# Shaping a minibinder against a bacterial polyprenol monophosphomannose synthase

The binder covered a mostly helical surface of bacterial polyprenol monophosphomannose synthase, rich in aromatic and aliphatic side chains, with several lysines and an arginine among them. All structures and binding effects described here were computed, not measured at the bench.

Target sequence: MKILVVIPTYNEKDNIEKMINSVLSLSLNGKENNNDRNNINRNKFNGDDNINAINLLIVDDNSPDGTNTIILNLKNKKIDGHYVFAERLFLIKRHAKLGLGTAYVEGFKFAAENNYDYVITMDCDFSHDPGEIKKFIETIENKKCGLVVGSRYKDGIRIINWKMSRLLISYFANIYAKFITGIDVTDLTGGFNAYSAECLNKINFKGIKSKGYAFQIEMKYRIVKQKCVYEEIPIIFYERTFGKSKMSKSIIFEAFFMVLKLRLGIYK

Starting binder: VDDDDDDDGLSSRELRFLLRAAFFFFRLFTRLLDSGGDNPEDVLAAIRAAVDDARDFFSDFDDDDADDLASFFKKFIREIAAR

The binder had three helices and 83 residues, so every higher residue number belongs to the target. Each mutant was made from, and compared with, the working design, meaning the best one so far.

## The first helix and its neighbours

The first mutant combined Phe29→Tyr in the first helix with Ile47→Glu in the second. The starting binder could not be placed reliably, so neither residue had known partners. Together, the changes were predicted to disfavor binding and were dropped. The mutant could not be placed either, leaving no contacts to explain why.

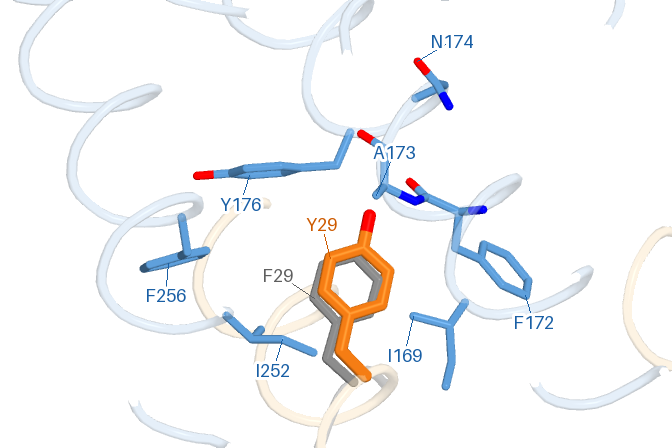
Phe29→Tyr near target Ile169, Phe172, Tyr176 and Phe256, with the old side chain gray, the new one orange and target residues blue. Throughout, dashed lines are the polar contacts of just the one model drawn; the text counts only contacts that most of the models share.

Leu18→Ile and Leu28→Phe altered first-helix residues that likewise had no known partners. Against the starting binder, this mutant was predicted to bind tighter, and it became the working design. A credible complex emerged, with Ile18 against target Arg263 and Phe28 against Phe172. Ring-to-ring packing may have helped, though neither change was tested alone.

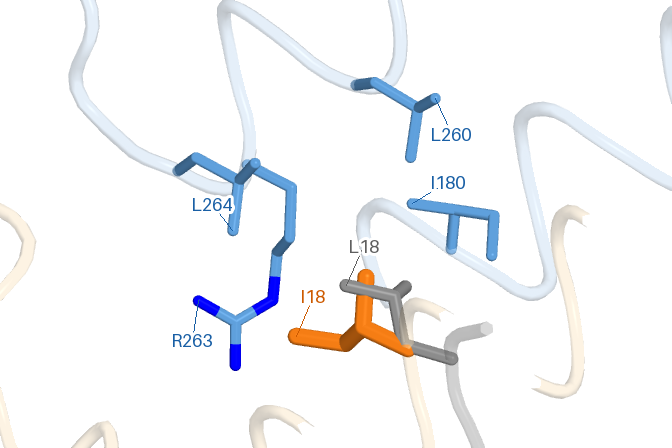
Leu18→Ile near target Ile180, Leu260, Arg263 and Leu264.

Leu32→Trp replaced a first-helix residue resting on target Leu168. The thing to know about this change is that it greatly weakened the predicted interaction, and it was discarded. The binder lost its defined position, probably because the bulky indole did not fit.

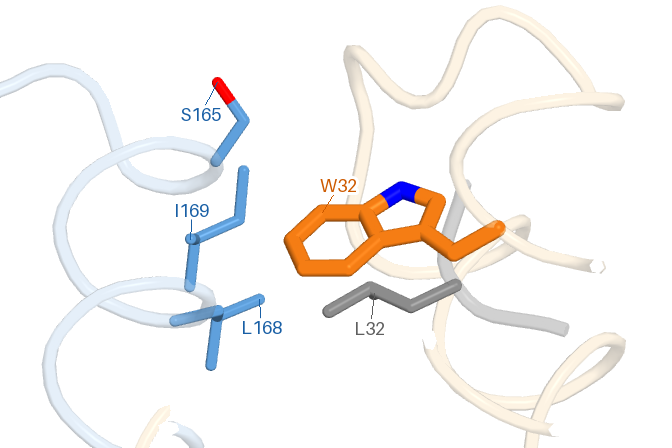
Leu32→Trp beside target Ser165, Leu168 and Ile169.

Ile18→Val came with Phe25→Tyr. Ile18 had touched target Arg263, while Phe25 lay against Ile175 and Tyr176. Taken together, the changes appeared strongly unfavorable for predicted binding and were dropped. No dependable complex remained. Valine may have shortened a useful contact, or tyrosine may have buried a hydroxyl without a partner.

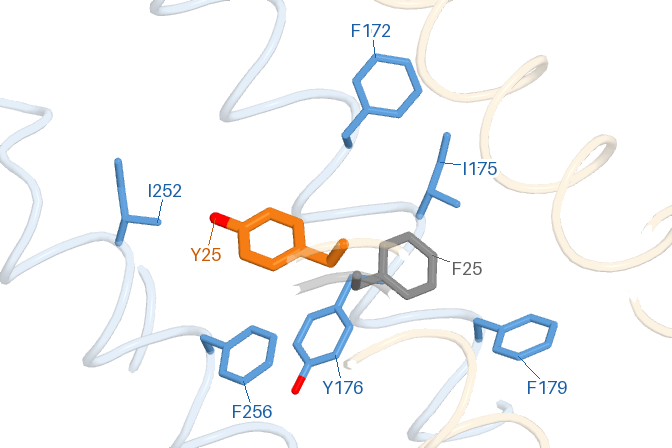
Phe25→Tyr near target Phe172, Ile175 and Tyr176, with the mutant laid onto the earlier design's pose.

Phe17→Tyr and Ala22→Pro changed the first helix where it met target Phe179 and Leu260, respectively. Compared with the working design, the mutant was expected to bind far more weakly and was set aside. Its placement became uncertain. Proline, which breaks helical hydrogen bonding, was the likelier culprit, but the tyrosine could have contributed.

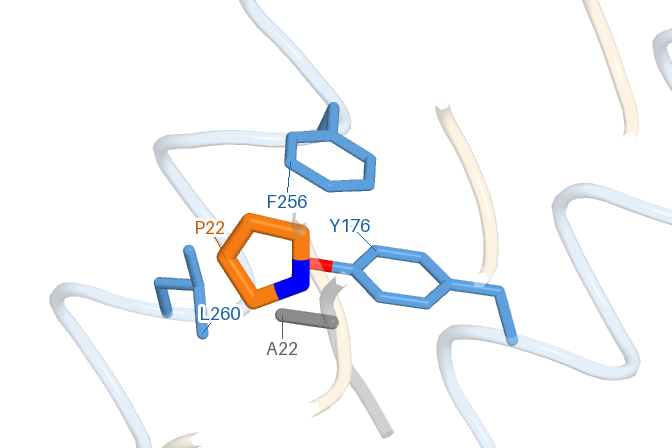
Ala22→Pro near target Tyr176, Phe256 and Leu260, with the mutant laid onto the earlier design's pose.

Ala21→Leu accompanied Phe26→Leu. Ala21 had touched target Phe179, and Phe26 had nestled against Phe253 and Phe256. The pair weakened the modelled interaction and was not kept. Again the binder had no reliable position, perhaps through crowding at 21 or lost aromatic packing at 26.

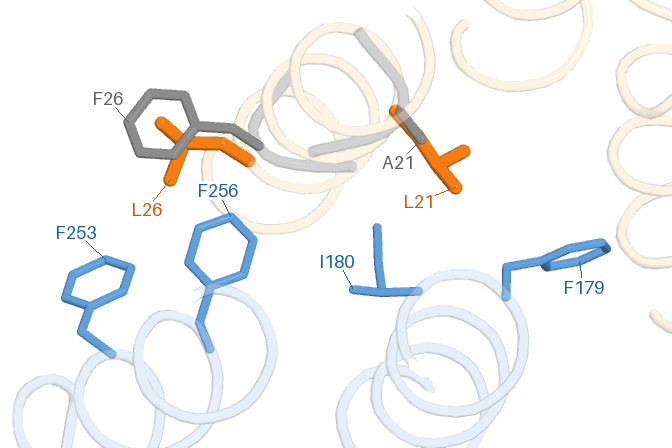
Phe26→Leu and Ala21→Leu with target Phe179, Ile180, Phe253 and Phe256.

## The third helix

Leu69→Ile and Phe72→Asp replaced residues lying against target Phe179 and Ile175, respectively. Together, they were predicted to disfavor binding and were dropped. The complex became ill-defined. Aspartate may have been too short to pack while bringing charge to an oily surface, and both new residues are poorer helix formers.

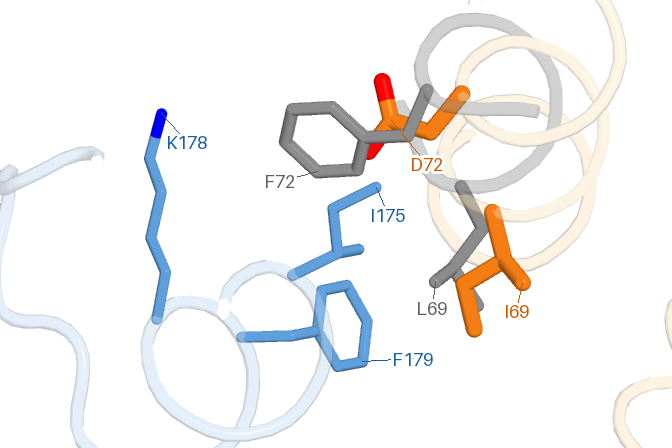
Phe72→Asp and Leu69→Ile near target Ile175, Lys178 and Phe179.

Glu79→Tyr replaced a residue that only grazed target Ile157 and Tyr171. Against the working design, the mutant was predicted to bind tighter, so the change was carried forward. Tyr79 held no consistent contact with the target, leaving the gain unexplained.

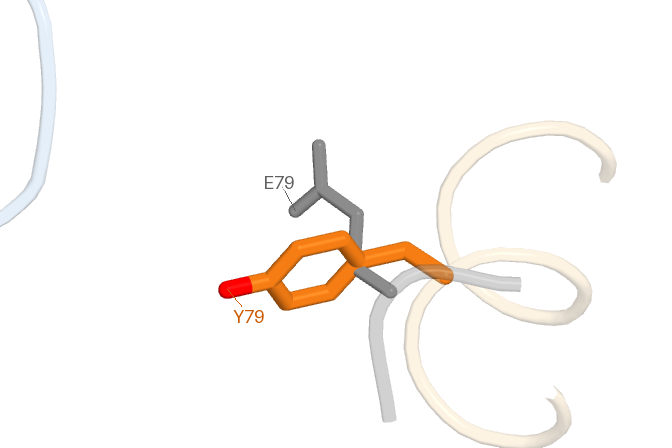
Glu79→Tyr, with the old binder laid onto the new pose and no target residue close enough to draw.

Asp68→Lys reversed a charge that had no regular partner on the target. This left the predicted interaction essentially alone, and Asp68 stayed. Lys68 found no partner either, which probably explains the indifference. Elsewhere, binder Asp38 gained a hydrogen bond to the Ser165 backbone and Ile80 reached Met164, without evident benefit.

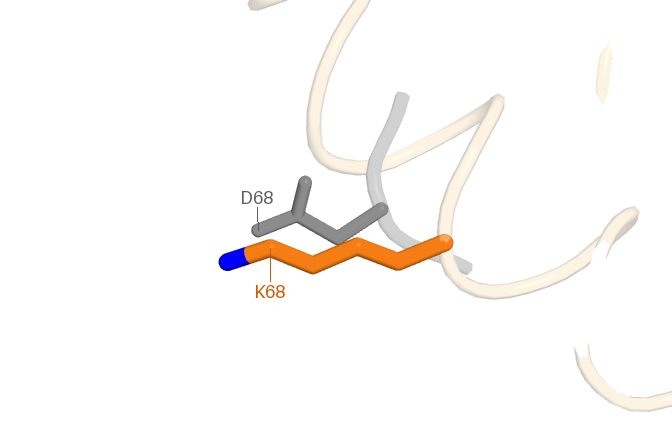
Asp68→Lys, with no target residue close enough to draw.

## The second helix

Val43→Leu was paired with Ala54→Ile. Val43 had touched target Leu168, whereas Ala54 made no lasting target contact. Together, they strongly favored predicted binding, and both entered the working design.

Leu43 spread across Met164, Ser165 and Leu168, while Ile54 stayed off the target. Binder Phe76 picked up Met164 and Leu167, and Asp38 hydrogen-bonded to the Ser165 backbone, although Phe29 lost Tyr176. Leucine's longer reach plausibly filled out this patch, but Ile54 might also have steadied the fold.

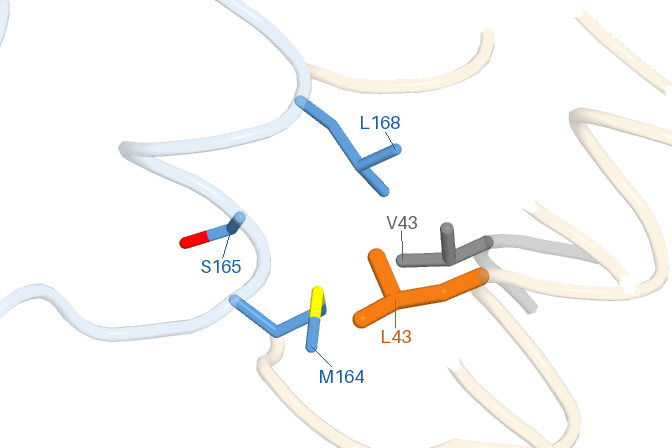
Val43→Leu beside target Met164, Ser165 and Leu168.

## The first and third helices together

Leu32→Val came with Phe72→Glu. Leu32 had been resting on target Leu168 and Ile169, and Phe72 on Tyr171 and Ile175. Relative to the working design, the mutant was expected to bind tighter, and both changes were kept.

Val32 touched Ser165 and Ile169. Glu72 hydrogen-bonded to Tyr171 and lay along Tyr171, Phe172 and Ile175, while binder Phe58 reached Phe179. Glutamate's extra methylene may have allowed packing and bonding beyond aspartate's reach, though neither acid was tested alone.

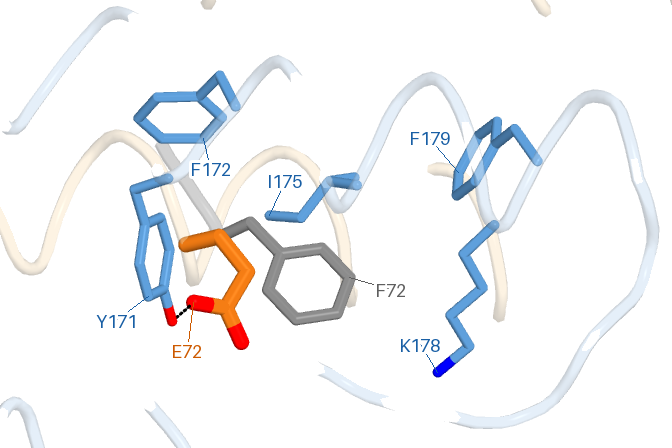
Phe72→Glu near target Tyr171, Phe172 and Ile175.

Ala21→Leu was tried again, now with Ile80→Leu. Ala21 had only brushed target Tyr176, Phe179 and Ile180, and Ile80 sat against Met164. The pair weakened the computed interaction and was discarded.

Leu21 pressed against Phe179 and Ile180, and Leu80 kept Met164. Despite new contacts elsewhere, binder Phe17 and Phe58 both lost Phe179, suggesting that Leu21 displaced its neighbours.

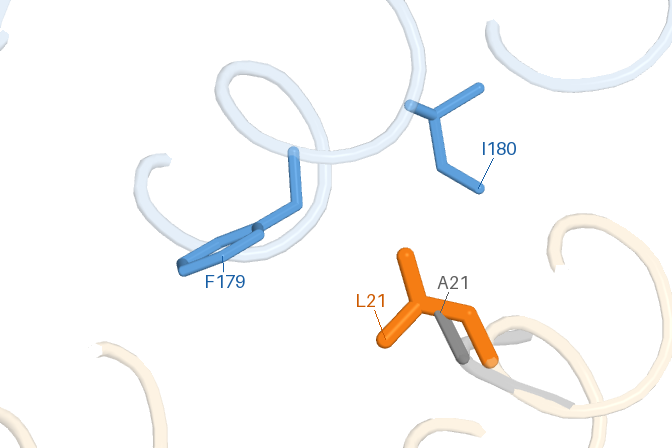
Ala21→Leu beside target Phe179 and Ile180.

Phe25→Thr was combined with Lys75→Val. Phe25 had spanned target Phe172, Ile175 and Tyr176, while Lys75 had no stable target partner. Together, they were predicted to disfavor binding severely and were dropped.

Thr25 touched Tyr176 and Phe256 but gave up Phe172 and Ile175, and Val75 remained unengaged. Binder Phe58 and Leu69 slipped off Phe179. Removing the ring probably hollowed out the interface, although valine may also have weakened the third helix.

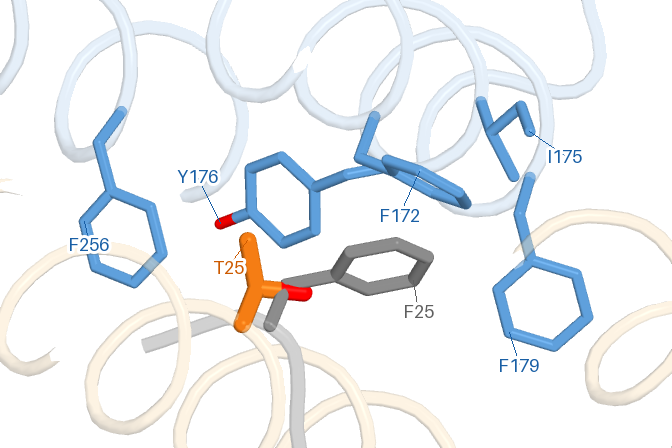
Phe25→Thr among target Phe172, Ile175, Tyr176 and Phe256.

## The loop leading into the first helix

Leu10→Ile and Phe17→Trp altered residues lying on target Leu264 and Phe179, respectively. The mutant and the working design were predicted to bind about equally, so neither change was adopted. Ile10 kept Leu264 and added Arg263, while Trp17 kept Phe179. Both sites seemed to tolerate a similar hydrophobic side chain.

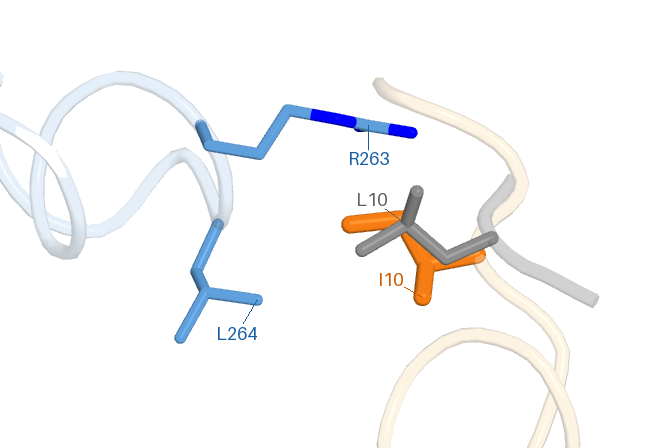
Leu10→Ile beside target Arg263 and Leu264.

## The whole interface

The best design carried Leu18→Ile, Leu28→Phe, Leu32→Val, Val43→Leu, Ala54→Ile, Phe72→Glu and Glu79→Tyr. It had a well-defined modelled interface and was predicted to bind far better than the start.

Final binder: VDDDDDDDGLSSRELRFILRAAFFFFRFFTRVLDSGGDNPEDLLAAIRAAVDDIRDFFSDFDDDDADDLASEFKKFIRYIAAR

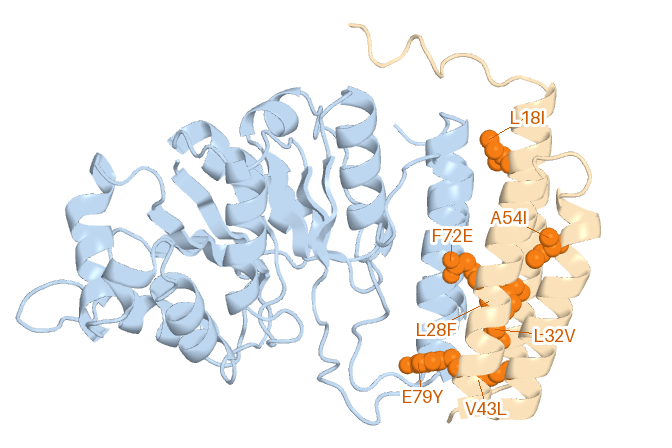
The final complex, with the target pale blue, the binder pale orange and side chains that differ from the start as orange spheres.

The predictions favored an aromatic core, with binder Phe25, Phe28, Phe29, Phe73 and Phe76 around target Phe172, and Phe26 against Phe253 and Phe256. Hydrophobic residues at 17, 58 and 69 covered Phe179. Aliphatic side chains suited the flanks: Ile18 on Ile180 and Arg263, Val32 and Leu33 on Ile169, and Leu43 and Ile47 on Leu168.

Acidic residues appeared where they had partners. Binder Glu72 hydrogen-bonded to target Tyr171 and Asp38 to Ser165, while Asp7 and Asp34 formed salt bridges with Lys225 and Lys249, respectively.

The predictions argued most directly against tryptophan at 32. With less certainty, because those changes came in pairs, they favored keeping alanine at 21 and 22 and phenylalanine at 25, 26 and 29, and avoiding helix-breaking proline, aspartate at 72 and hydroxyl groups in the aromatic core.